Interviewer: The target is 50S ribosomal protein L29 from Bacillaceae: MIYYLFNEKERVQLEDLLCHELIEVRALLDKAEIVGRSDMSKFRALKEKRELLLCLFYKISNNKEERLDL

The starting nanobody, numbered sequentially along its chain, is: QLQLVESGGGLVQAGGSMRLSCAASRNFRNYLVGWHRQAPGKQRELVAKILRGKTDYADSVKGRFTISRDNTKNTVYLQMNSLKVEDTAVYYCAATHGTSDREYWGQGTQVTVSS

A model of the two together, with the target as the first chain:
Amino acid sequence: MIYYLFNEKERVQLEDLLCHELIEVRALLDKAEIVGRSDMSKFRALKEKRELLLCLFYKISNNKEERLDL
Amino acid sequence: QLQLVESGGGLVQAGGSMRLSCAASRNFRNYLVGWHRQAPGKQRELVAKILRGKTDYADSVKGRFTISRDNTKNTVYLQMNSLKVEDTAVYYCAATHGTSDREYWGQGTQVTVSS
């Protein structure tokens, strides 16, 4: 297992990128629900991407308050 | 839970200006925040949204309305200029975080534009 250290500026920048991408992926998933799931491989890929992004977000987050819905 | 409270609404003459505030009960720095409005008998529509510093507007309000954020006050603003009678509606603040399916809504504030 390899560990990397981030300073606070790096952590905040990564958090910002992850939050932005999570919003975009959610919008794509919502659009796929409306149009229907005619391409299941694309839909599954989006869901897998969302799960990875969530995992990364919780690894780098300092503030557990942002998980309020859990 | 995130709680949102809108304020600043009221009666204003056409051509006038008004600023709405959406105060959050805690830090919402990474939330997508939107202003929506609903006129009587019409569907609720998104007016403006902000995520960090990136903004977007409905065509009907571009150039007249400005959304902004003050993270030190946990508040998002909607500056409304050159108001028209058709801007009359209840204005709602809504917020969502990318990690959650939940959307938080305020109670709304009435804006009435008289001719």
């Amino acid at each position: 297992m390899i560990y990397y250290l981030f300073n606070e500026k790096e952590r905040v920048q990564l958090e910002d990128l992850l939050c932005h991408e999570l919003i975009e992926v959610r919008a794509l998933l919502d659009k796929a629900e409306i149009v229907g799931r005619s391409d299941m491989s694309k839909f599954r890929a989006l869901k897998e991407k969302r799960e990875l992004l969530l995992c990364l977000f919780y690894k780098i987050s300092n503030n557990k308050e942002e998980r309020l819905d859990l | 839970q995130l709680q949102l409270v809108e304020s600043g609404g009221g009666l204003v003459q056409a051509g006038g200006s008004m600023r709405l505030s959406c105060a959050a009960s805690r830090n919402f720095r990474n939330y997508l925040v939107g202003w929506h409005r609903q006129a009587p008998g019409k569907q609720r529509e998104l007016v403006a949204k902000i995520l960090r510093g990136k903004t977007d507007y409905a065509d009907s309000v571009k150039g007249r309305f400005t959304i902004s954020r003050d993270n030190t006050k946990n508040t998002v603003y909607l500056q409304m200029n050159s108001l028209k009678v058709e801007d009359t509606a209840v204005y709602y603040c809504a917020a969502t975080h990318g990690t959650s399916d939940r959307e938080y809504w305020g109670q709304g504030t009435q804006v009435t534009v008289s001719s």

Every structure and outcome here is predicted, and none is measured.

Is mutating the binder's arginine 29 to tyrosine, leucine 51 to phenylalanine and glycine 98 to tyrosine beneficial, detrimental or neutral?

Designer: Detrimental, by prediction. The mutations span all three binding loops, CDR1 to CDR3, but neither design docks reliably, so contacts cannot explain the result. The start remains the reference.

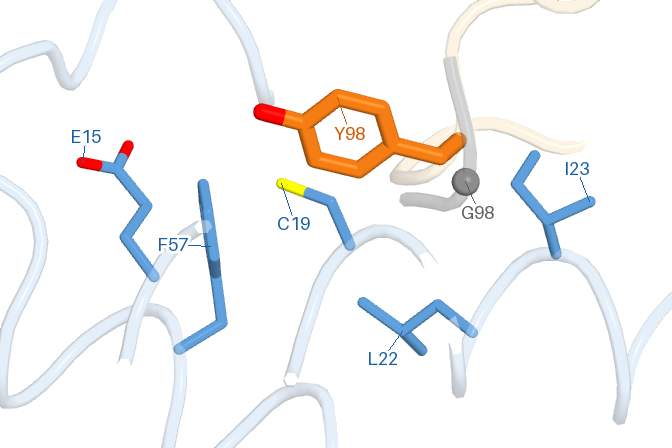
Glycine 98 to tyrosine near target Cys19, Ile23 and Phe57, with the old residue gray, the new orange and the target's blue. Dashes in these pictures mark polar contacts in a single prediction; the text follows the consensus of the predictions, so the two can differ.

Interviewer: Is complex formation favoured or disfavoured by serine 100 to threonine with aspartate 101 to serine?

Designer: Neither, in the predictions. These CDR3 mutations add a methyl group and remove a negative charge, and the binder's placement stays uncertain. Neither is kept.

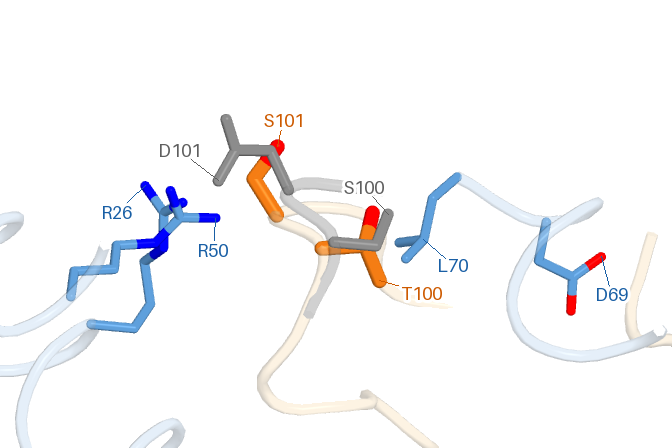
Serine 100 to threonine and aspartate 101 to serine, near target Arg26 and Arg50.

Interviewer: Which direction does binding move with glycine 98 to valine?

Designer: Sharply upward, as predicted binding goes. The binder now takes a defined position, with Val98 in CDR3 resting against Cys19 and Ile23 on a target helix. Valine probably covers a hydrophobic patch that glycine cannot, and may stiffen the loop. This mutant becomes the reference.

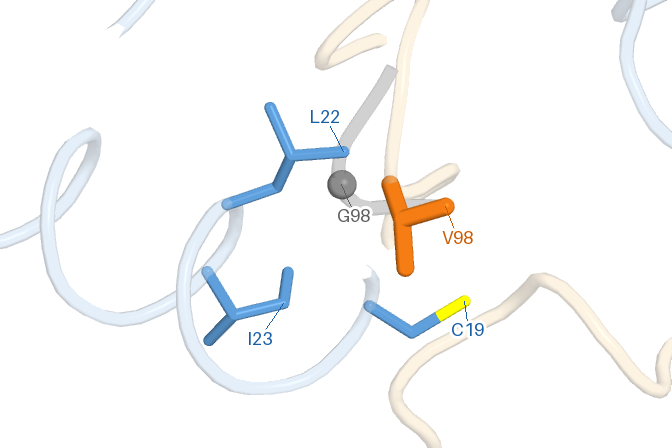
Glycine 98 to valine, near target Cys19, Leu22 and Ile23.

Interviewer: Is arginine 52 to threonine harmful or helpful?

Designer: Harmful, the predictions suggest. In CDR2, Arg52 lies against target Cys19 and forms salt bridges with target Glu15 and Asp16. Threonine touches Asp16 and hydrogen-bonds to target His20, but a short, neutral side chain seems a poorer match for this acidic spot. Arg52 stays.

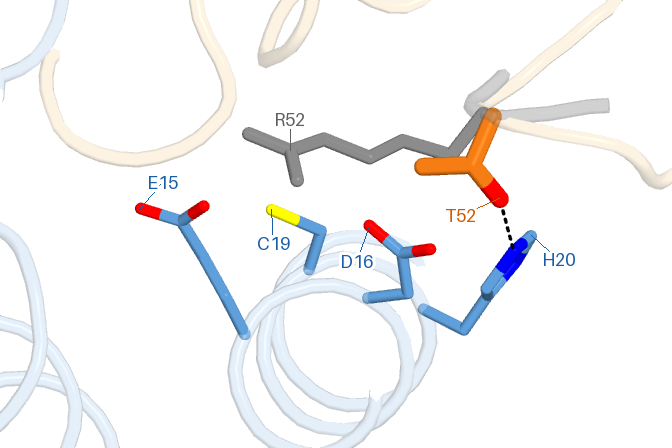
Arginine 52 to threonine, near target Glu15, Asp16 and His20.

Interviewer: What's the binding outcome of changing the binder's arginine 26 to tryptophan?

Designer: A large predicted reduction. This CDR1 arginine holds the target's tail through a salt bridge to Asp69 and a hydrogen bond to the Leu70 backbone. Tryptophan instead leans on target Leu68, and binder Arg29 loses its salt bridge to target Glu66. The hydrophobic contact apparently cannot replace those polar links.

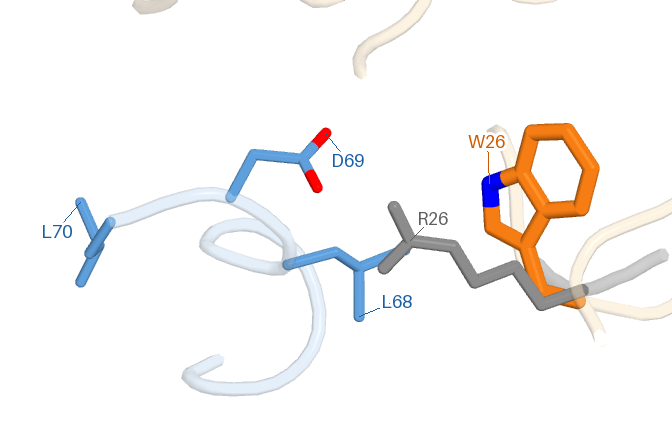
Binder arginine 26 to tryptophan, near target Leu68, Asp69 and Leu70.

Interviewer: Would a mutant with leucine 32 to glycine, leucine 51 to valine and arginine 52 to histidine be preferred over the reference?

Designer: No, the reference is predicted to bind far better. Both its leucines touch target Ile23, Leu51 also meets target Cys19 and His20, and Arg52 pairs with the acidic spot. With all three shortened, the binder has no dependable placement, though the blame cannot be divided.

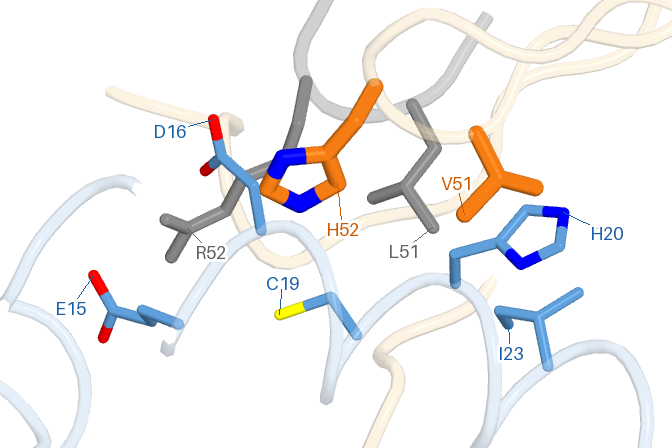
Arginine 52 to histidine and leucine 51 to valine, near target Glu15, Asp16, Cys19 and Ile23.

Interviewer: How would you label the binder's arginine 26 to isoleucine, asparagine 30 to histidine and valine 98 to tryptophan?

Designer: Strongly detrimental in the predictions, with no clear docking. In the reference, these residues reach the target's tail, its Glu66 backbone and its hydrophobic patch, respectively. Tryptophan may be too bulky for the patch, but losing the arginine could matter as much.

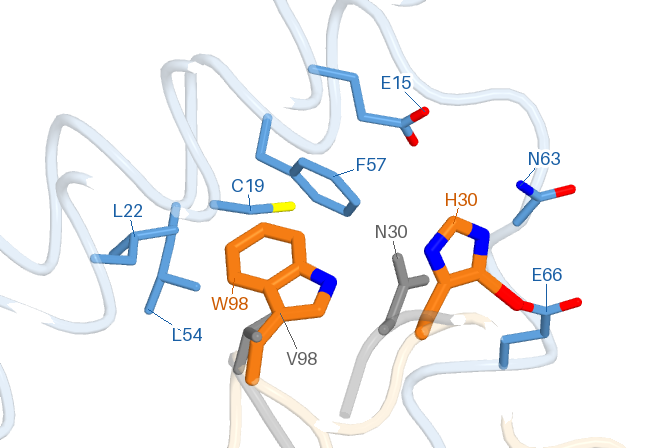
Valine 98 to tryptophan and asparagine 30 to histidine, near target Cys19, Phe57 and Glu66.

Interviewer: Does histidine 97 to leucine favour or disfavour the complex?

Designer: It is predicted to disfavour it. His97 in CDR3 hydrogen-bonds to the backbone of target Glu66 and sits against target Leu68 and Asp69. Leucine retains only the Asp69 contact. Its side chain cannot hydrogen-bond, which may suit this polar stretch poorly.

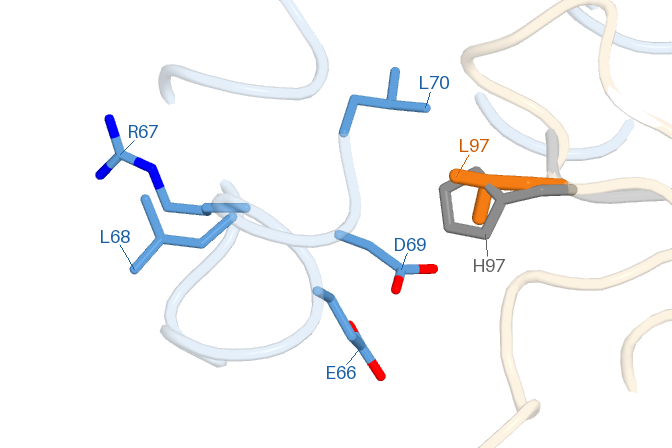
Histidine 97 to leucine, near target Glu66, Leu68 and Asp69.

Interviewer: Which way does binding move with arginine 52 to lysine and lysine 54 to methionine?

Designer: Downward, as modelled. Lys52 preserves the salt bridges to target Glu15 and Asp16, and Met54 touches target His20 as lysine does. Packing against Glu15 is lost, however, as is binder Arg29's hold on target Glu66. Arginine's shape may matter beyond its charge, though this pair cannot establish that.

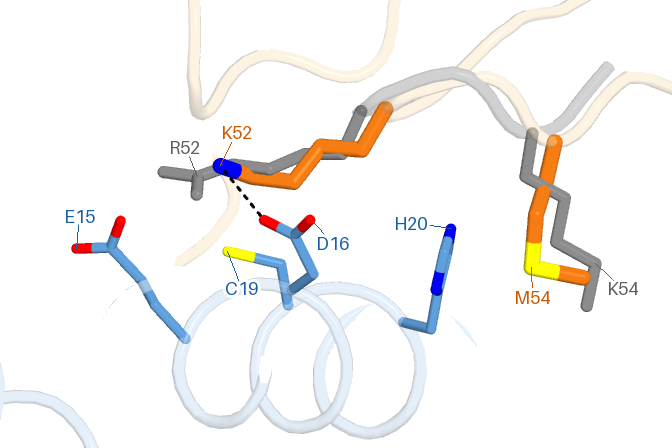
Arginine 52 to lysine and lysine 54 to methionine, near target Glu15, Asp16 and His20.

Interviewer: Does aspartate 101 to glutamine help or harm?

Designer: Neither, according to the predictions. Asp101 forms salt bridges with target Arg26 and Arg50. Glutamine gives them up but still touches that Arg26 and bonds to it through its own backbone. The charge looks dispensable, and the reference is unchanged.

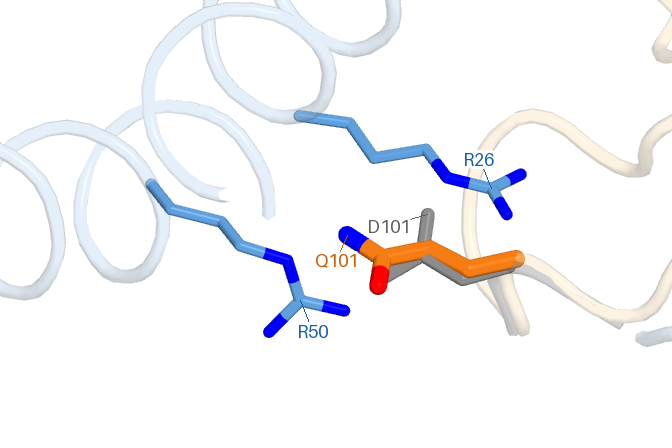
Aspartate 101 to glutamine, near target Arg26 and Arg50.

Interviewer: What happens to binding with histidine 97 to lysine?

Designer: A predicted reduction. Lysine gains salt bridges to target Glu66 and Asp69, but lacks histidine's bond to the Glu66 backbone and its contact with target Leu68. Binder Arg29 also parts from Glu66. Since leucine fares worse too, histidine's particular fit may count for more than added charge.

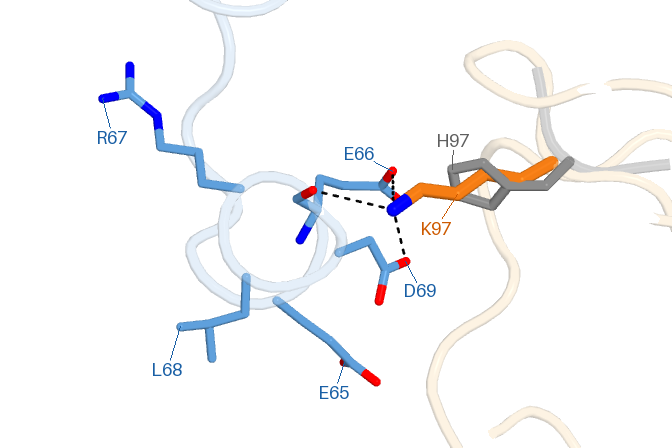
Histidine 97 to lysine, near target Glu66, Leu68 and Asp69.

Interviewer: Would leucine 51 to phenylalanine with threonine 99 to valine be preferred over the reference?

Designer: No, the reference has better predicted binding. Phe51 keeps leucine's neighbours but loses its backbone hydrogen bond to target His20. Val99 still meets target Leu54 and Phe57, yet trades target Tyr58 for Leu70 and loses threonine's bond to the target's Arg67 backbone. Either mutation could be responsible.

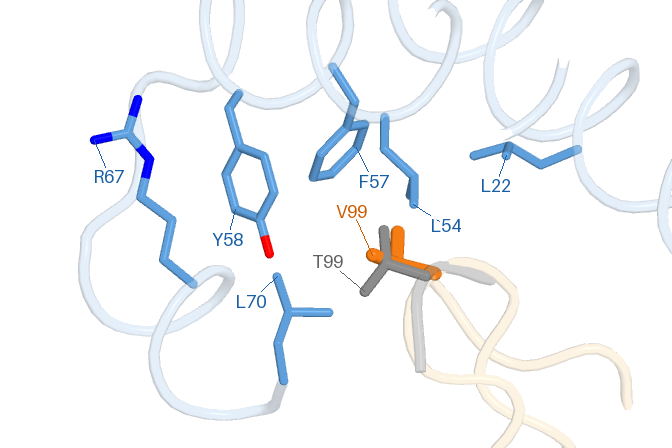
Threonine 99 to valine, near target Leu54, Phe57, Tyr58 and Arg67.

Interviewer: Which label fits leucine 32 to tryptophan, lysine 54 to leucine and threonine 96 to lysine?

Designer: Highly detrimental, as computed. Binder position 32 loses target Ile23, while position 54 leaves target His20 and only grazes Ile23. Thr96 brushes target Arg26, whereas Lys96 finds no lasting partner. Tryptophan's bulk or lysine's charge near an arginine might be at fault.

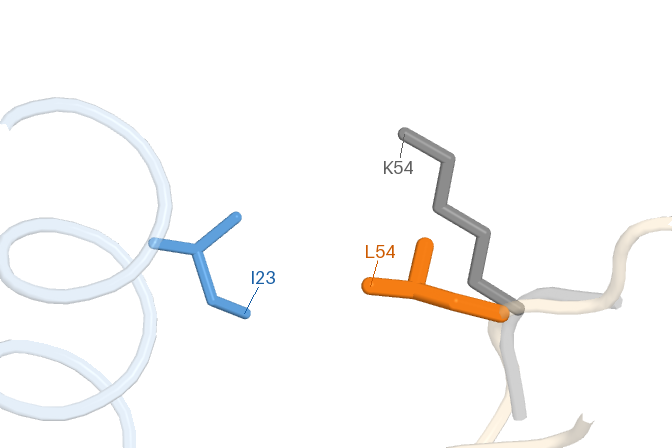
Lysine 54 to leucine near target Ile23, with the reference overlaid on the mutant's pose.

Interviewer: Is the complex favoured or disfavoured by aspartate 101 to phenylalanine with tyrosine 104 to proline?

Designer: Neither; predicted formation is about the same. Phe101 lies against target Arg26 and Arg50 without the salt bridges, and Pro104 drops tyrosine's hydrogen bond to target Asp69. New bonds from binder His97 to target Arg26 and Glu66 may compensate. The Val98 mutant remains the reference.

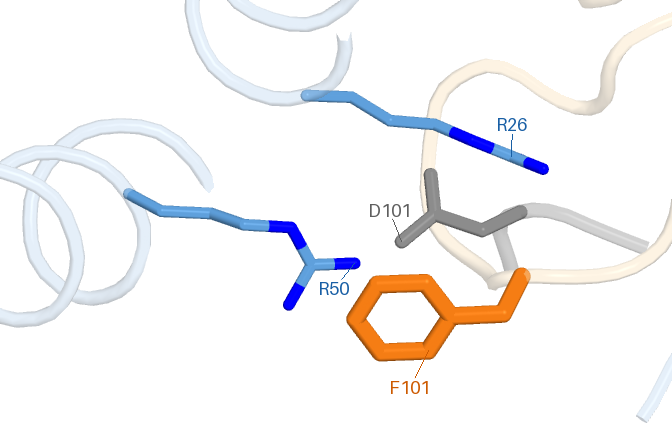
Aspartate 101 to phenylalanine, near target Arg26 and Arg50.

Interviewer: Where does binding go with threonine 96 to glutamine, aspartate 101 to proline and arginine 102 to proline?

Designer: Upward, in the predictions. Gln96 hydrogen-bonds to target Arg26, which threonine only skims. The prolines make no consistent contact, giving up salt bridges to target Arg26, Arg50 and Asp69. They may steady CDR3 in a useful shape, though their effect is not isolated. All three mutations enter the reference.

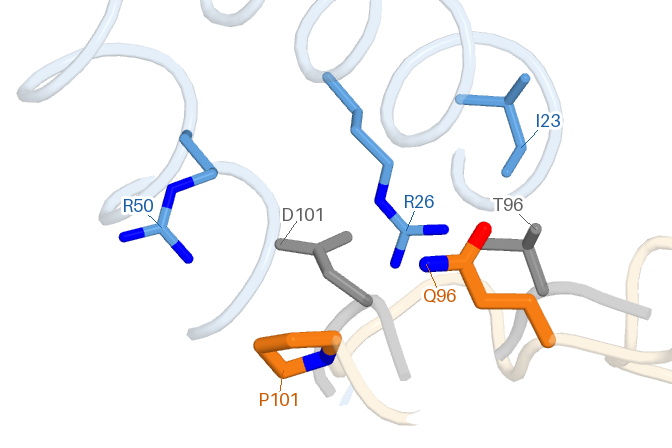
Aspartate 101 to proline and threonine 96 to glutamine, near target Ile23, Arg26 and Arg50.

Interviewer: Are arginine 52 to asparagine, lysine 54 to histidine and valine 98 to isoleucine together harmful or helpful?

Designer: Very harmful, by prediction, leaving no trustworthy arrangement of the complex. The original residues engage the target's acidic spot, His20 and hydrophobic patch, respectively. Asparagine cannot form the salt bridges, and isoleucine may crowd the patch, but neither cause is certain.

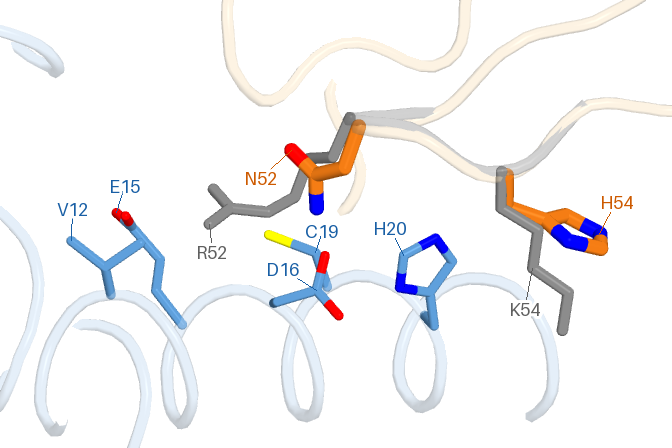
Arginine 52 to asparagine and lysine 54 to histidine, overlaid on the reference pose near target Glu15, Asp16 and His20.

Interviewer: What's the binding outcome of asparagine 30 to tyrosine with glutamine 96 to threonine?

Designer: A predicted improvement. Like asparagine, Tyr30 in CDR1 hydrogen-bonds to target Glu15 and touches target Cys19 and Phe57. It loses the bond to target Glu66 but reaches a target loop, contacting Ser61 and bonding to the Asn62 backbone. The restored Thr96 maintains a bond to target Arg26. Tyrosine's larger ring plausibly contributes, although the mutations come together. Both are carried forward.

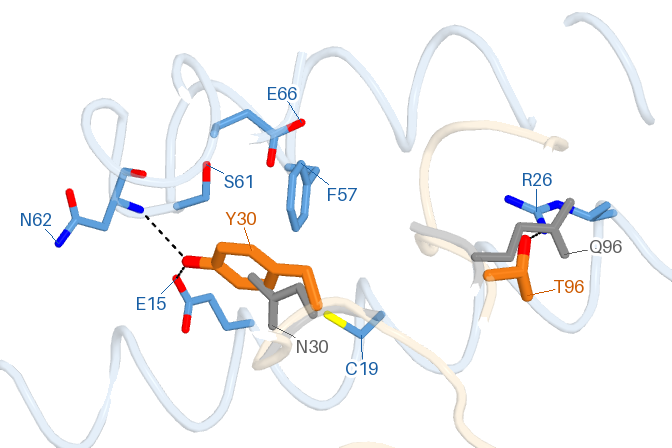
Asparagine 30 to tyrosine and glutamine 96 to threonine, near target Glu15, Arg26, Phe57 and Asn62.

Interviewer: Would valine 98 to leucine be preferred for engaging the target?

Designer: No, the reference is expected to bind far better. Leucine still touches target Cys19, Leu22 and Ile23, but loses valine's contact with target Phe57 and its backbone bond to target Arg26. Hydrophobicity alone seems insufficient; valine's compact shape probably lets the surrounding loop seat properly.

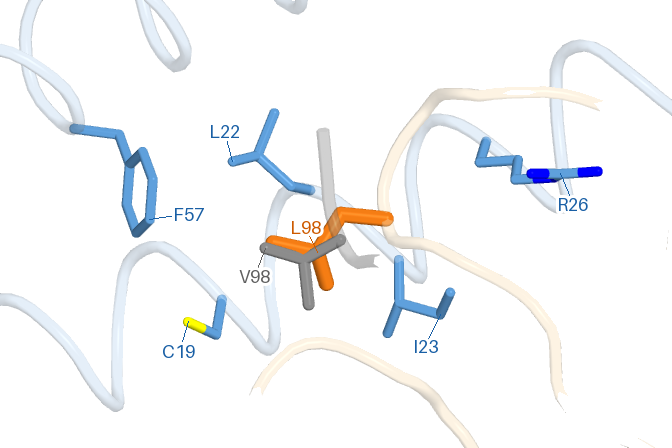
Valine 98 to leucine, near target Cys19, Leu22, Ile23, Arg26 and Phe57.

Interviewer: Is leucine 32 to isoleucine with leucine 51 to glutamate beneficial, detrimental or neutral?

Designer: Severely detrimental in the predictions, with no settled binding position. Both leucines cover target Ile23 in the reference, and Leu51 also covers target Cys19 and His20. Burying glutamate's charge there would probably be costly, though isoleucine may contribute.

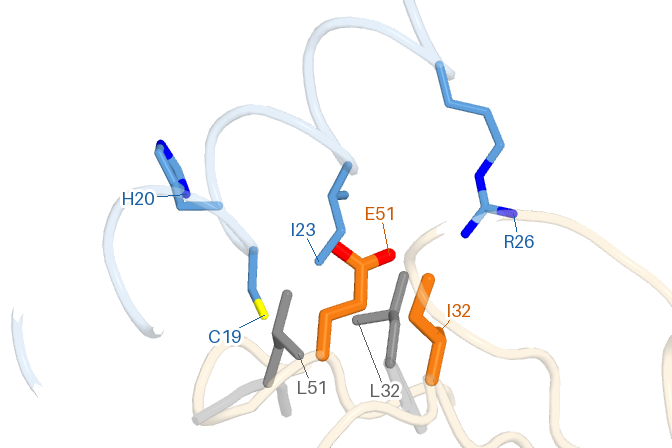
Leucine 51 to glutamate and leucine 32 to isoleucine, near target Cys19, His20 and Ile23.

Interviewer: Which design ranks highest overall?

Designer: The one combining asparagine 30 to tyrosine, glycine 98 to valine, aspartate 101 to proline and arginine 102 to proline. Its interface is confidently modelled, and its predicted binding is far better than the start's: QLQLVESGGGLVQAGGSMRLSCAASRNFRYYLVGWHRQAPGKQRELVAKILRGKTDYADSVKGRFTISRDNTKNTVYLQMNSLKVEDTAVYYCAATHVTSPPEYWGQGTQVTVSS

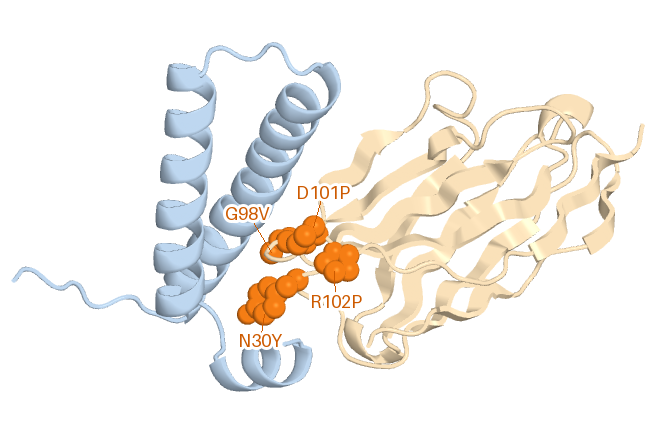
The whole final complex, with the target pale blue, the binder pale orange and side chains that differ from the start as orange spheres.

Interviewer: What does this target want from a binder?

Designer: The predictions favour closely fitted hydrophobic cover over target Cys19, Leu22, Ile23 and Phe57. The clearest preference is for valine at binder position 98, with Leu32 and Leu51 alongside it on the patch.

Around that core, they favour binder Arg52 against target Glu15 and Asp16, and a design with Tyr30 reaching toward target Ser61 and Asn62. In CDR3, histidine is preferred at 97, and Thr99 rests on target Leu54 and Phe57. The target's Arg26 and Arg50 are met largely by that loop's backbone, so no acidic residue seems necessary at binder position 101, and prolines fit at 101 and 102.

They disfavour glycine or leucine at binder position 98, threonine at 52, leucine or lysine at 97, and tryptophan at 26. Combinations that replace binder Leu32 or Leu51 also fare poorly. Here a new salt bridge does not guarantee better predicted binding, and even a modest change of shape at the core can cost a great deal.